The binder covers a patch on a protein tyrosine phosphatase from Sauria, shown here as what may be a single domain. The patch is a largely hydrophobic helical face, with two tryptophans, flanked by loops.

Target sequence: KSTGEKEENVKKNRYKDILPFDHSRVKLTLKTPPQDSDYINANFIKGVHGPKAYVATQGPLANTVIDFWRMIWEYNVAVSTYLKPKTGCFLIS

The starting binder is a nanobody: QVQLQESGGGLVQAGGSLRLSCAASGSTRNILFDGWYRQAPGKQRELVAHSLRDGLALYADSVKGRFTISRDNAKNTVYLQMNSLKPEDTAVYYCNAVQLISPTRLYPYWGQGTQVTVSS

Predicted complex (target, then binder):
Amino acid sequence: KSTGEKEENVKKNRYKDILPFDHSRVKLTLKTPPQDSDYINANFIKGVHGPKAYVATQGPLANTVIDFWRMIWEYNVAVSTYLKPKTGCFLIS
Amino acid sequence: QVQLQESGGGLVQAGGSLRLSCAASGSTRNILFDGWYRQAPGKQRELVAHSLRDGLALYADSVKGRFTISRDNAKNTVYLQMNSLKPEDTAVYYCNAVQLISPTRLYPYWGQGTQVTVSS
Repeated sequence: KSTGEKEENVKKNRYKDILPFDHSRVKLTLKTPPQDSDYINANFIKGVHGPKAYVATQGPLANTVIDFWRMIWEYNVAVSTYLKPKTGCFLIS
Repeated sequence: QVQLQESGGGLVQAGGSLRLSCAASGSTRNILFDGWYRQAPGKQRELVAHSLRDGLALYADSVKGRFTISRDNAKNTVYLQMNSLKPEDTAVYYCNAVQLISPTRLYPYWGQGTQVTVSS
């Protein structure tokens, strides 16, 4: 029923039961042939100084790495070092 | 229009090393992401390594610690250093580059591939 539970998005989730809340999910807008899906397992997180201070997201999968880069680029997400996290919270600048 | 040319593949014994190169030519402005995929006979193409232009990189678990992606921006060339090679690494390796071609659109380019064969 949620966007993450749709058939086309099931394989984009690292864990089937850890899904983004639809009301605050990050939506991708850059288009990439042959598809233009807006889905990534990520949510905006409100900070003390702004409404979109951070992104909470899963560690990218092999089939979602381009979507992860789309998010980083579109929202100017600051990632200072790459670690192998299962999930993470990243600063939007 | 971007053209990608891989080089550096070949035959190597297990435990050996190779460095693959992927030179980009043509209209190469705004290439934002690039990396390497591979395809073994009878298998689907899989991610090996991919990076955002500024050096943040992601690796497949099967190659982490053994392979390193790097870039020489002056030469428009991306490299894959492959150490401690195993027979399971045998595949055709493809370079991928993704260009921002308009404010709202990305376009992927692929090289023709270079064969890597790791003998036991």

Numbering runs sequentially along each chain rather than following an antibody scheme. All structures and binding effects here are predicted by computation, not measured.

At the start, the nanobody's CDR1 and CDR2 loops gather around the target's helical W69 and W73, while framework residue L47 rests on target A62 and V65. CDR3 runs along the target loop from L30 to P33, where binder T104 and L106 form backbone hydrogen bonds with K31. Each step swaps binder residues in the best design so far, called the reference.

## Step 1: Y107V

Y107 in CDR3 lies against the target's P33. With valine there, the modelled interaction gets much weaker, and no reliable pose emerges. Aromatic rings stack well on proline, and a short valine probably cannot supply that surface.

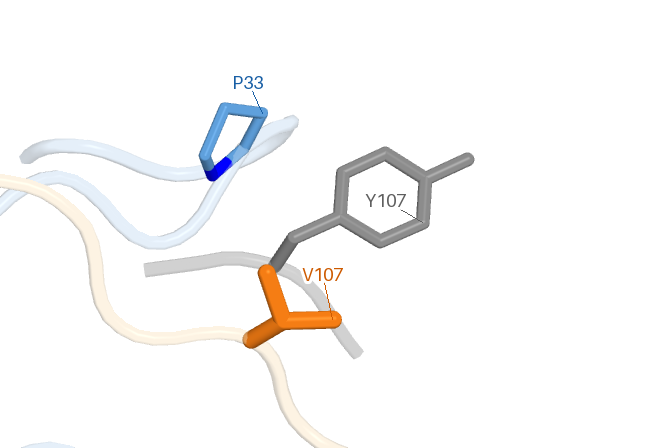
Y107V beside target P33, with the old side chain gray, the new one orange and target residues blue. Here and below, any dashes link polar atoms that lie close in one sampled model; the discussion ignores those that don't recur across predictions.

## Step 2: F33V

The binder's F33, in CDR1, touches target W69 and W73. Valine weakens the modelled interaction sharply, leaving the binder's position uncertain. It likely lacks the reach to span the tryptophans.

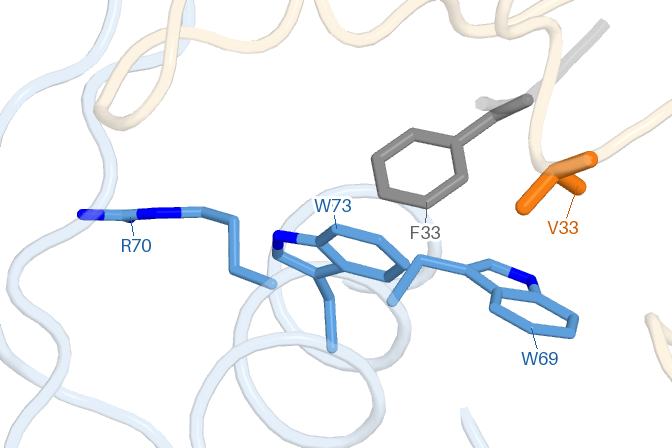
F33V with target W69, R70 and W73.

## Step 3: L58T

L58 in CDR2 packs against target P60, F68 and W69. The modelled interaction is far weaker with threonine, and the complex cannot be placed with confidence. A small, polar side chain presumably leaves this hydrophobic patch poorly covered.

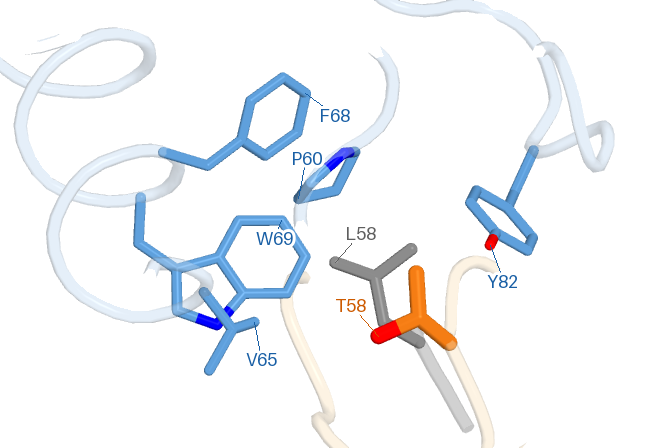
L58T laid onto the earlier design's pose, with target P60, V65, F68, W69 and Y82.

## Step 4: L56F

Nearby in CDR2, L56 rests on target W69 and V79. Phenylalanine leaves the modelled interaction about level, so the reference stays. The ring keeps those partners and adds target L83, while binder L106 loses R70. The gain and loss may offset each other.

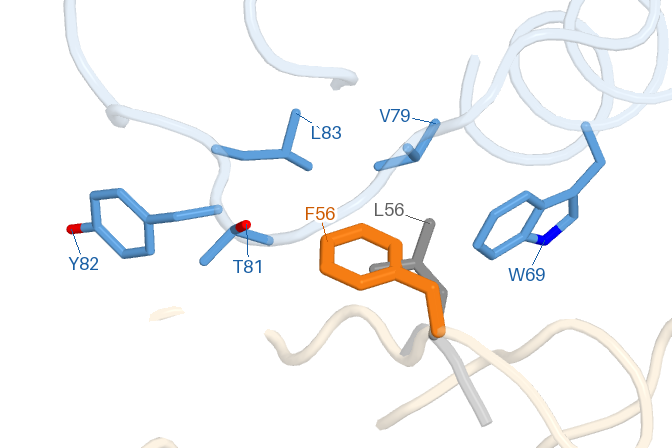
L56F with target W69, V79 and T81 to L83.

## Step 5: L100I

L100 in CDR3 only grazes target L30. Its isomer isoleucine makes the modelled interaction weaker. I100 now meets target W73, and binder V98 gains I66, so the contacts do not explain the decline.

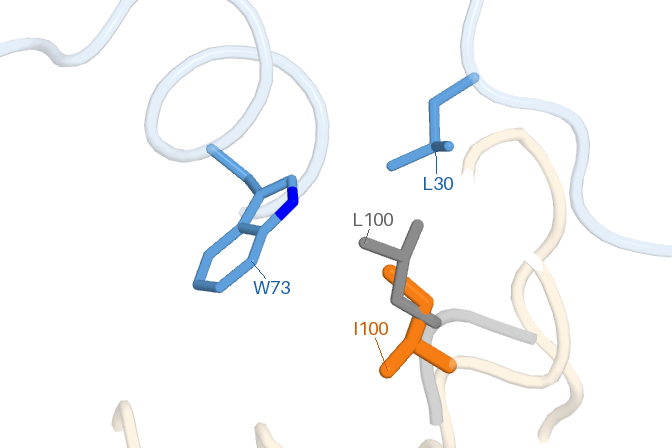
L100I with target L30 and W73.

## Step 6: P108I

The binder's P108, in CDR3, sits against target P33. After the swap to isoleucine, the modelled interaction weakens greatly and no trustworthy pose remains. Proline restricts the backbone, so it may hold CDR3 in shape as well as touching the target.

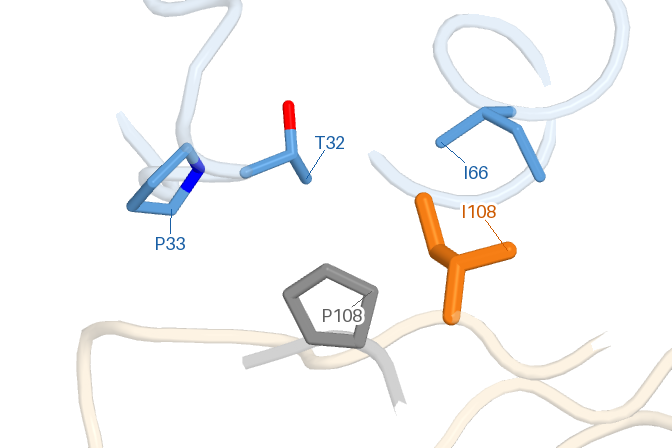
P108I with target T32, P33 and I66.

## Step 7: F33I

This time isoleucine replaces the phenylalanine lying on target W69 and W73. The result is a much weaker modelled interaction, without a dependable pose. As with valine, hydrophobicity alone seems no substitute for a flat ring.

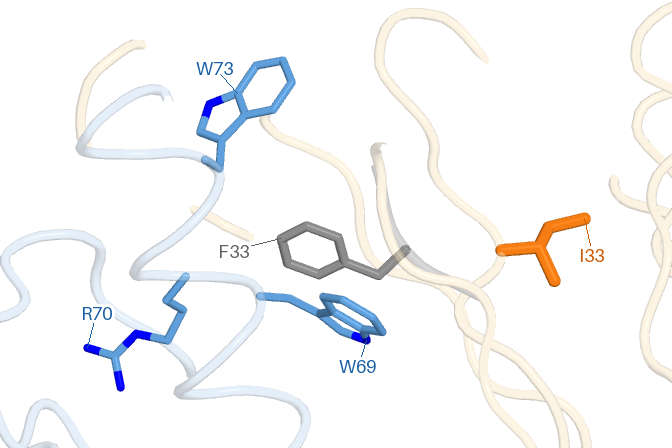
F33I laid onto the earlier design's pose, with target W69, R70 and W73.

## Step 8: L32G, L56T and Y107V

L32 in CDR1 touches target W73, L56 touches W69 and V79, and Y107 touches P33. Together, the swaps make the modelled interaction far weaker and the pose unresolved. Each removes hydrophobic surface, but Y107V was very damaging alone, so this says little about the other two.

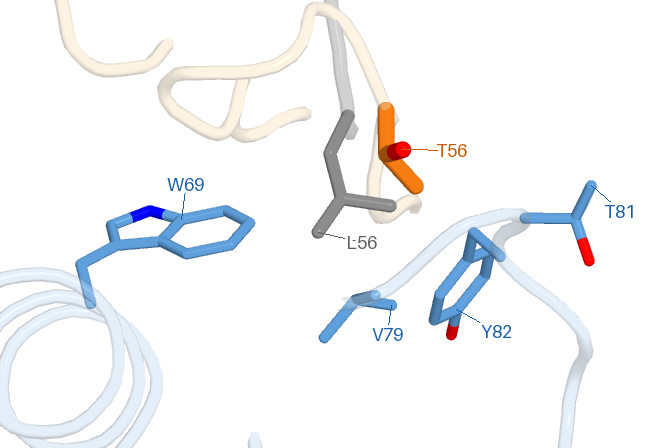
L56T laid onto the earlier design's pose, with target W69, V79, T81 and Y82.

## Step 9: F33Y

Tyrosine adds just a hydroxyl to the ring that contacts target W69 and W73. The modelled interaction gets much weaker. Y33 still touches the tryptophans, but its surroundings shift: binder H50 loses its hydrogen bond to W69, L56 loses W69 and L47 loses A62. New packing by binder Y37, L52 and L100 does not compensate. With valine and isoleucine also faring badly, the site appears to fit phenylalanine closely.

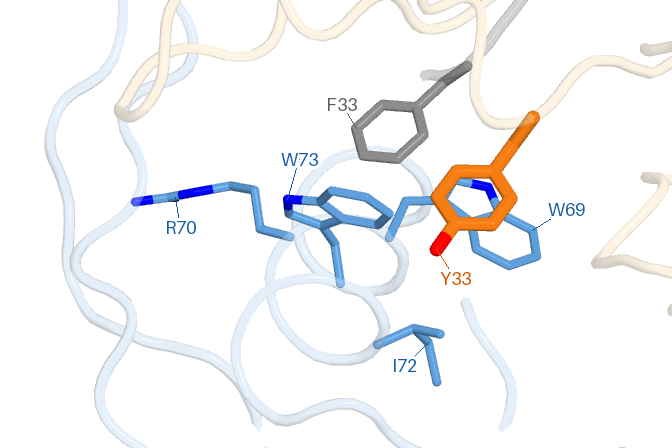
F33Y with target W69, R70, I72 and W73.

## Step 10: H50Y, S51F and L106D

In CDR2, H50 packs on target I66 and hydrogen-bonds to W69, which S51 merely brushes. L106 in CDR3 leans on target L30 and R70. This combination weakens the modelled interaction by a wide margin.

D106 keeps the backbone bond to K31 and gains a salt bridge with R70 and a hydrogen bond to T32. However, Y50 packs on I66 and W69 without histidine's hydrogen bond, F51 finds no lasting partner, and binder L56 loses W69. Disruption around W69 may outweigh the new polar contacts, though no swap can be singled out.

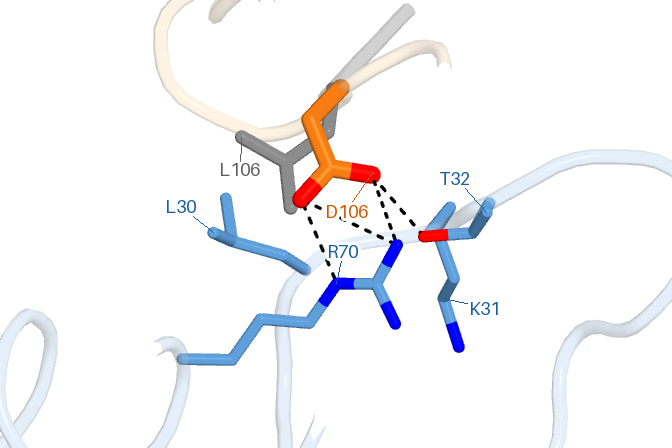
L106D with target L30, K31, T32 and R70.

## Step 11: L52V, L58Y and R105D

L52 in CDR2 contacts target W69, L58 covers P60, F68 and W69, and R105 in CDR3 skims L30 and K31. The modelled interaction hardly changes, and the reference stands. V52 holds on to W69, D105 stays peripheral, and Y58 trades F68 for A62 and V65. Binder F33 gains R70, while Y107 loses P33. Position 58 seems to have room for a ring, although opposing effects could be hidden here.

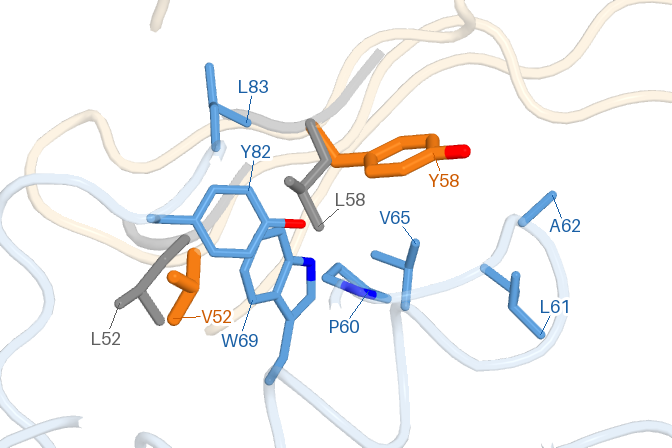
L58Y and L52V with target P60 to A62, V65, W69, Y82 and L83.

## Step 12: S51M, Y107N and P108T

S51 has only slight contact with target W69, while Y107 and P108 both rest on P33. With these swaps the modelled interaction becomes far weaker, and no convincing pose forms. Losing both rings beside P33 is a plausible cause, consistent with steps 1 and 6, but M51 may contribute.

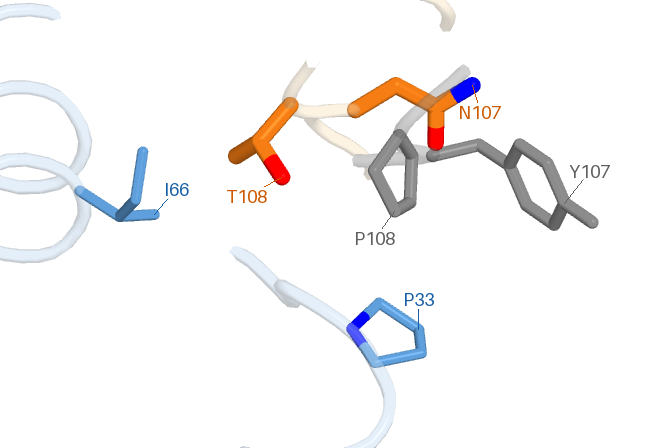
P108T and Y107N with target P33 and I66.

## Step 13: L52N, D54A and S102T

L52 packs on target W69, whereas D54 in CDR2 and S102 in CDR3 have no persistent target contact. The modelled interaction gets stronger, and this design becomes the reference.

N52 still lies on W69, and A54 and T102 remain out of contact. Binder L56 picks up F68 as L106 lets go of R70. Removing a charge or altering loop shape might help, but the contacts offer no clear explanation, and the credit belongs to the group.

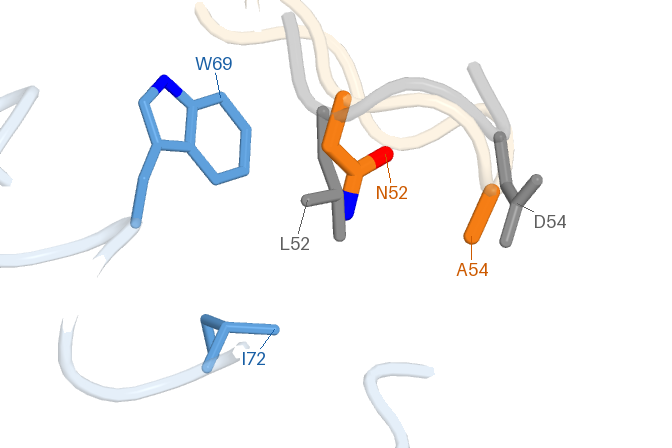
L52N and D54A with target W69 and I72.

## Step 14: V98Y

V98 in CDR3 scarcely reaches target I66. Tyrosine strengthens the modelled interaction and is carried into a new reference. Y98 packs against target T32 and I66, while binder L58 gains V65 and R105 loses K31. The larger side chain probably fills space between the target's loop and helix.

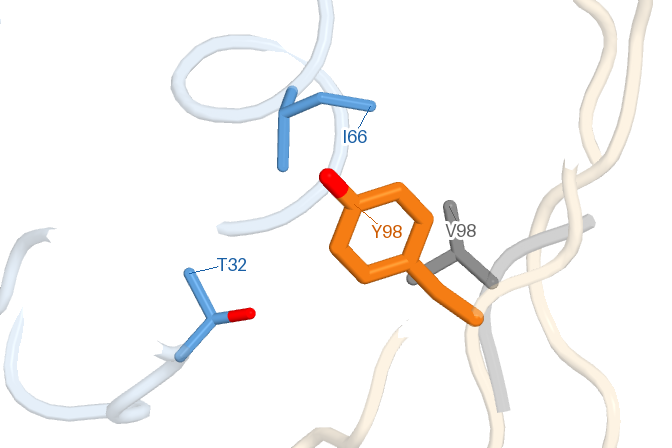
V98Y with target T32 and I66.

## Step 15: L56M

In the new reference, L56 lies on target W69 and V79. Methionine makes no real difference to the modelled interaction and is not kept. Its flexible chain also touches F68, apparently to little benefit.

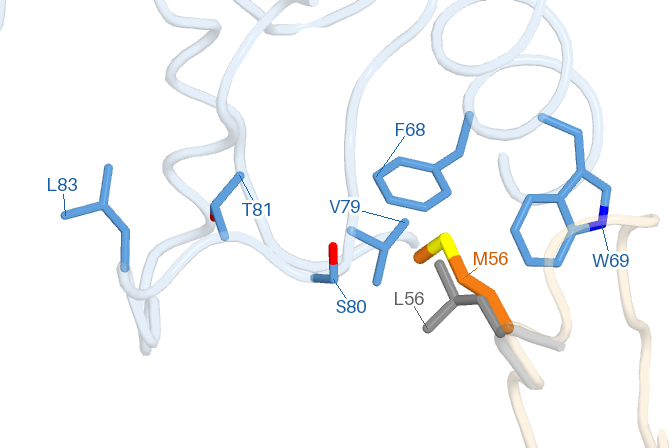
L56M with target F68, W69, V79, S80, T81 and L83.

## Step 16: L56I

Next, isoleucine takes the same leucine's place against target W69 and V79. The modelled interaction holds steady, so leucine stays. I56 has the same partners, suggesting that this site accepts hydrophobic side chains of several shapes.

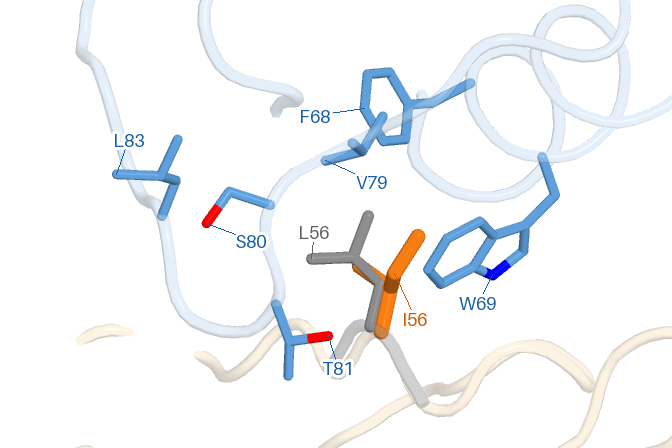
L56I with target F68, W69, V79, S80, T81 and L83.

## Step 17: N52L, A54D and Y98V

N52 touches target W69, A54 has no stable contact, and Y98 packs on T32 and I66. Restoring their starting residues leaves the modelled interaction much weaker than the reference's. L52 keeps W69, but V98 falls back to grazing I66. Binder L58 and L100 lose V65 and W73, although R105, L106 and Y107 regain contacts. Losing tyrosine likely explains part of the drop, and the CDR2 reversals cannot be judged separately.

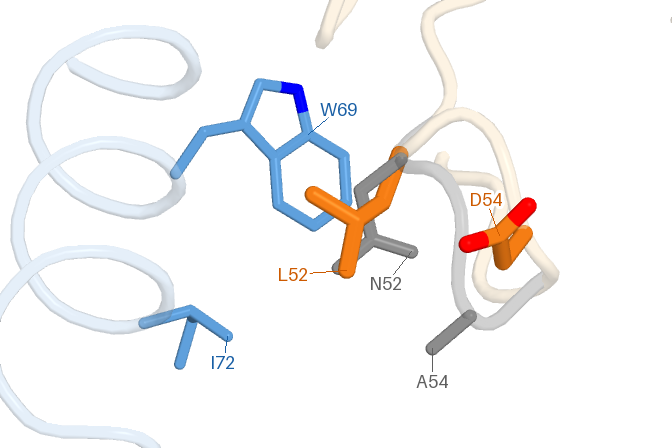
N52L and A54D with target W69 and I72.

## Step 18: L58W

L58 now contacts target P60, V65, F68, W69 and L83. With tryptophan the modelled interaction grows stronger, and the swap is kept. W58 gives up F68, W69 and L83 to lie along P60, L61, A62 and V65, and it hydrogen-bonds to the backbone of P60. Binder H50 also gains packing on I66. A broad ring with a well-placed NH donor plausibly offers a fit that leucine, threonine and tyrosine do not.

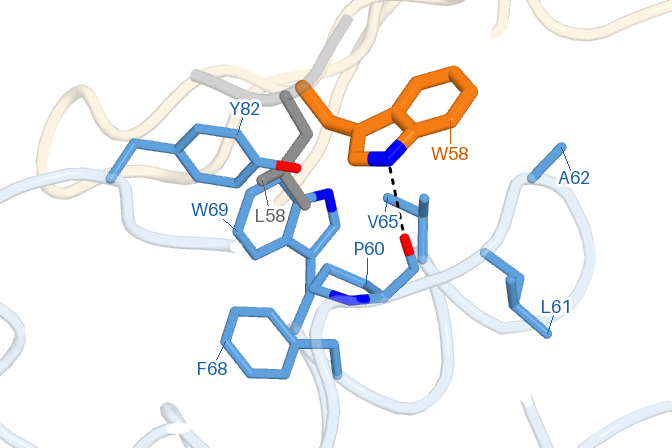
L58W with target P60 to A62, V65, F68, W69 and Y82.

## What the target wants

The best design overall carries L52N, D54A, L58W, V98Y and S102T. Its modelled interaction is far stronger than the starting binder's, with a confidently predicted interface.

Final sequence: QVQLQESGGGLVQAGGSLRLSCAASGSTRNILFDGWYRQAPGKQRELVAHSNRAGLAWYADSVKGRFTISRDNAKNTVYLQMNSLKPEDTAVYYCNAYQLITPTRLYPYWGQGTQVTVSS

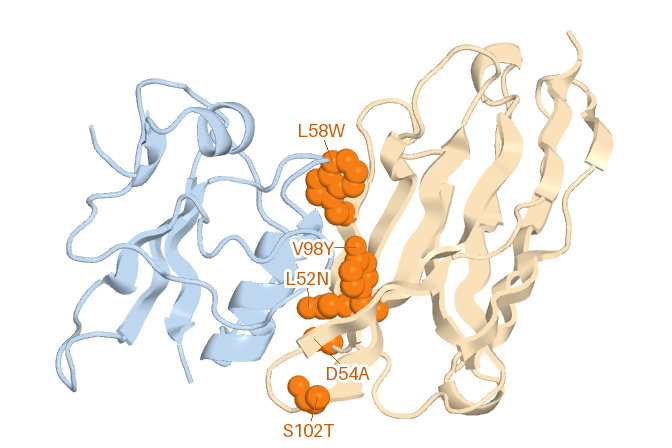
The final complex, with the target pale blue, the binder pale orange and side chains that differ from the start as orange spheres.

The predictions favor close hydrophobic and aromatic cover of the target's helical face. Keep phenylalanine at binder position 33, which ends up on target W69 and R70, and leucine at 100, which joins binder L32 on W73. Binder H50 and N52 also meet W69, with the histidine supplying a hydrogen bond. Position 56 tolerates several sizeable hydrophobic residues.

Large rings are favored at binder 58, where tryptophan covers the target's P60 loop, and at 98, where tyrosine reaches I66. Along the target's L30 to P33 loop, preserve the backbone bonds to K31 and the binder's P108. Y107 is also worth keeping, though its contact with P33 fades in the final model.

The predictions argue against small replacements at binder 58 and 107, against losing the proline at 108, and against even a hydroxyl on F33. Extra contacts alone, including a salt bridge, do not ensure a stronger predicted interaction.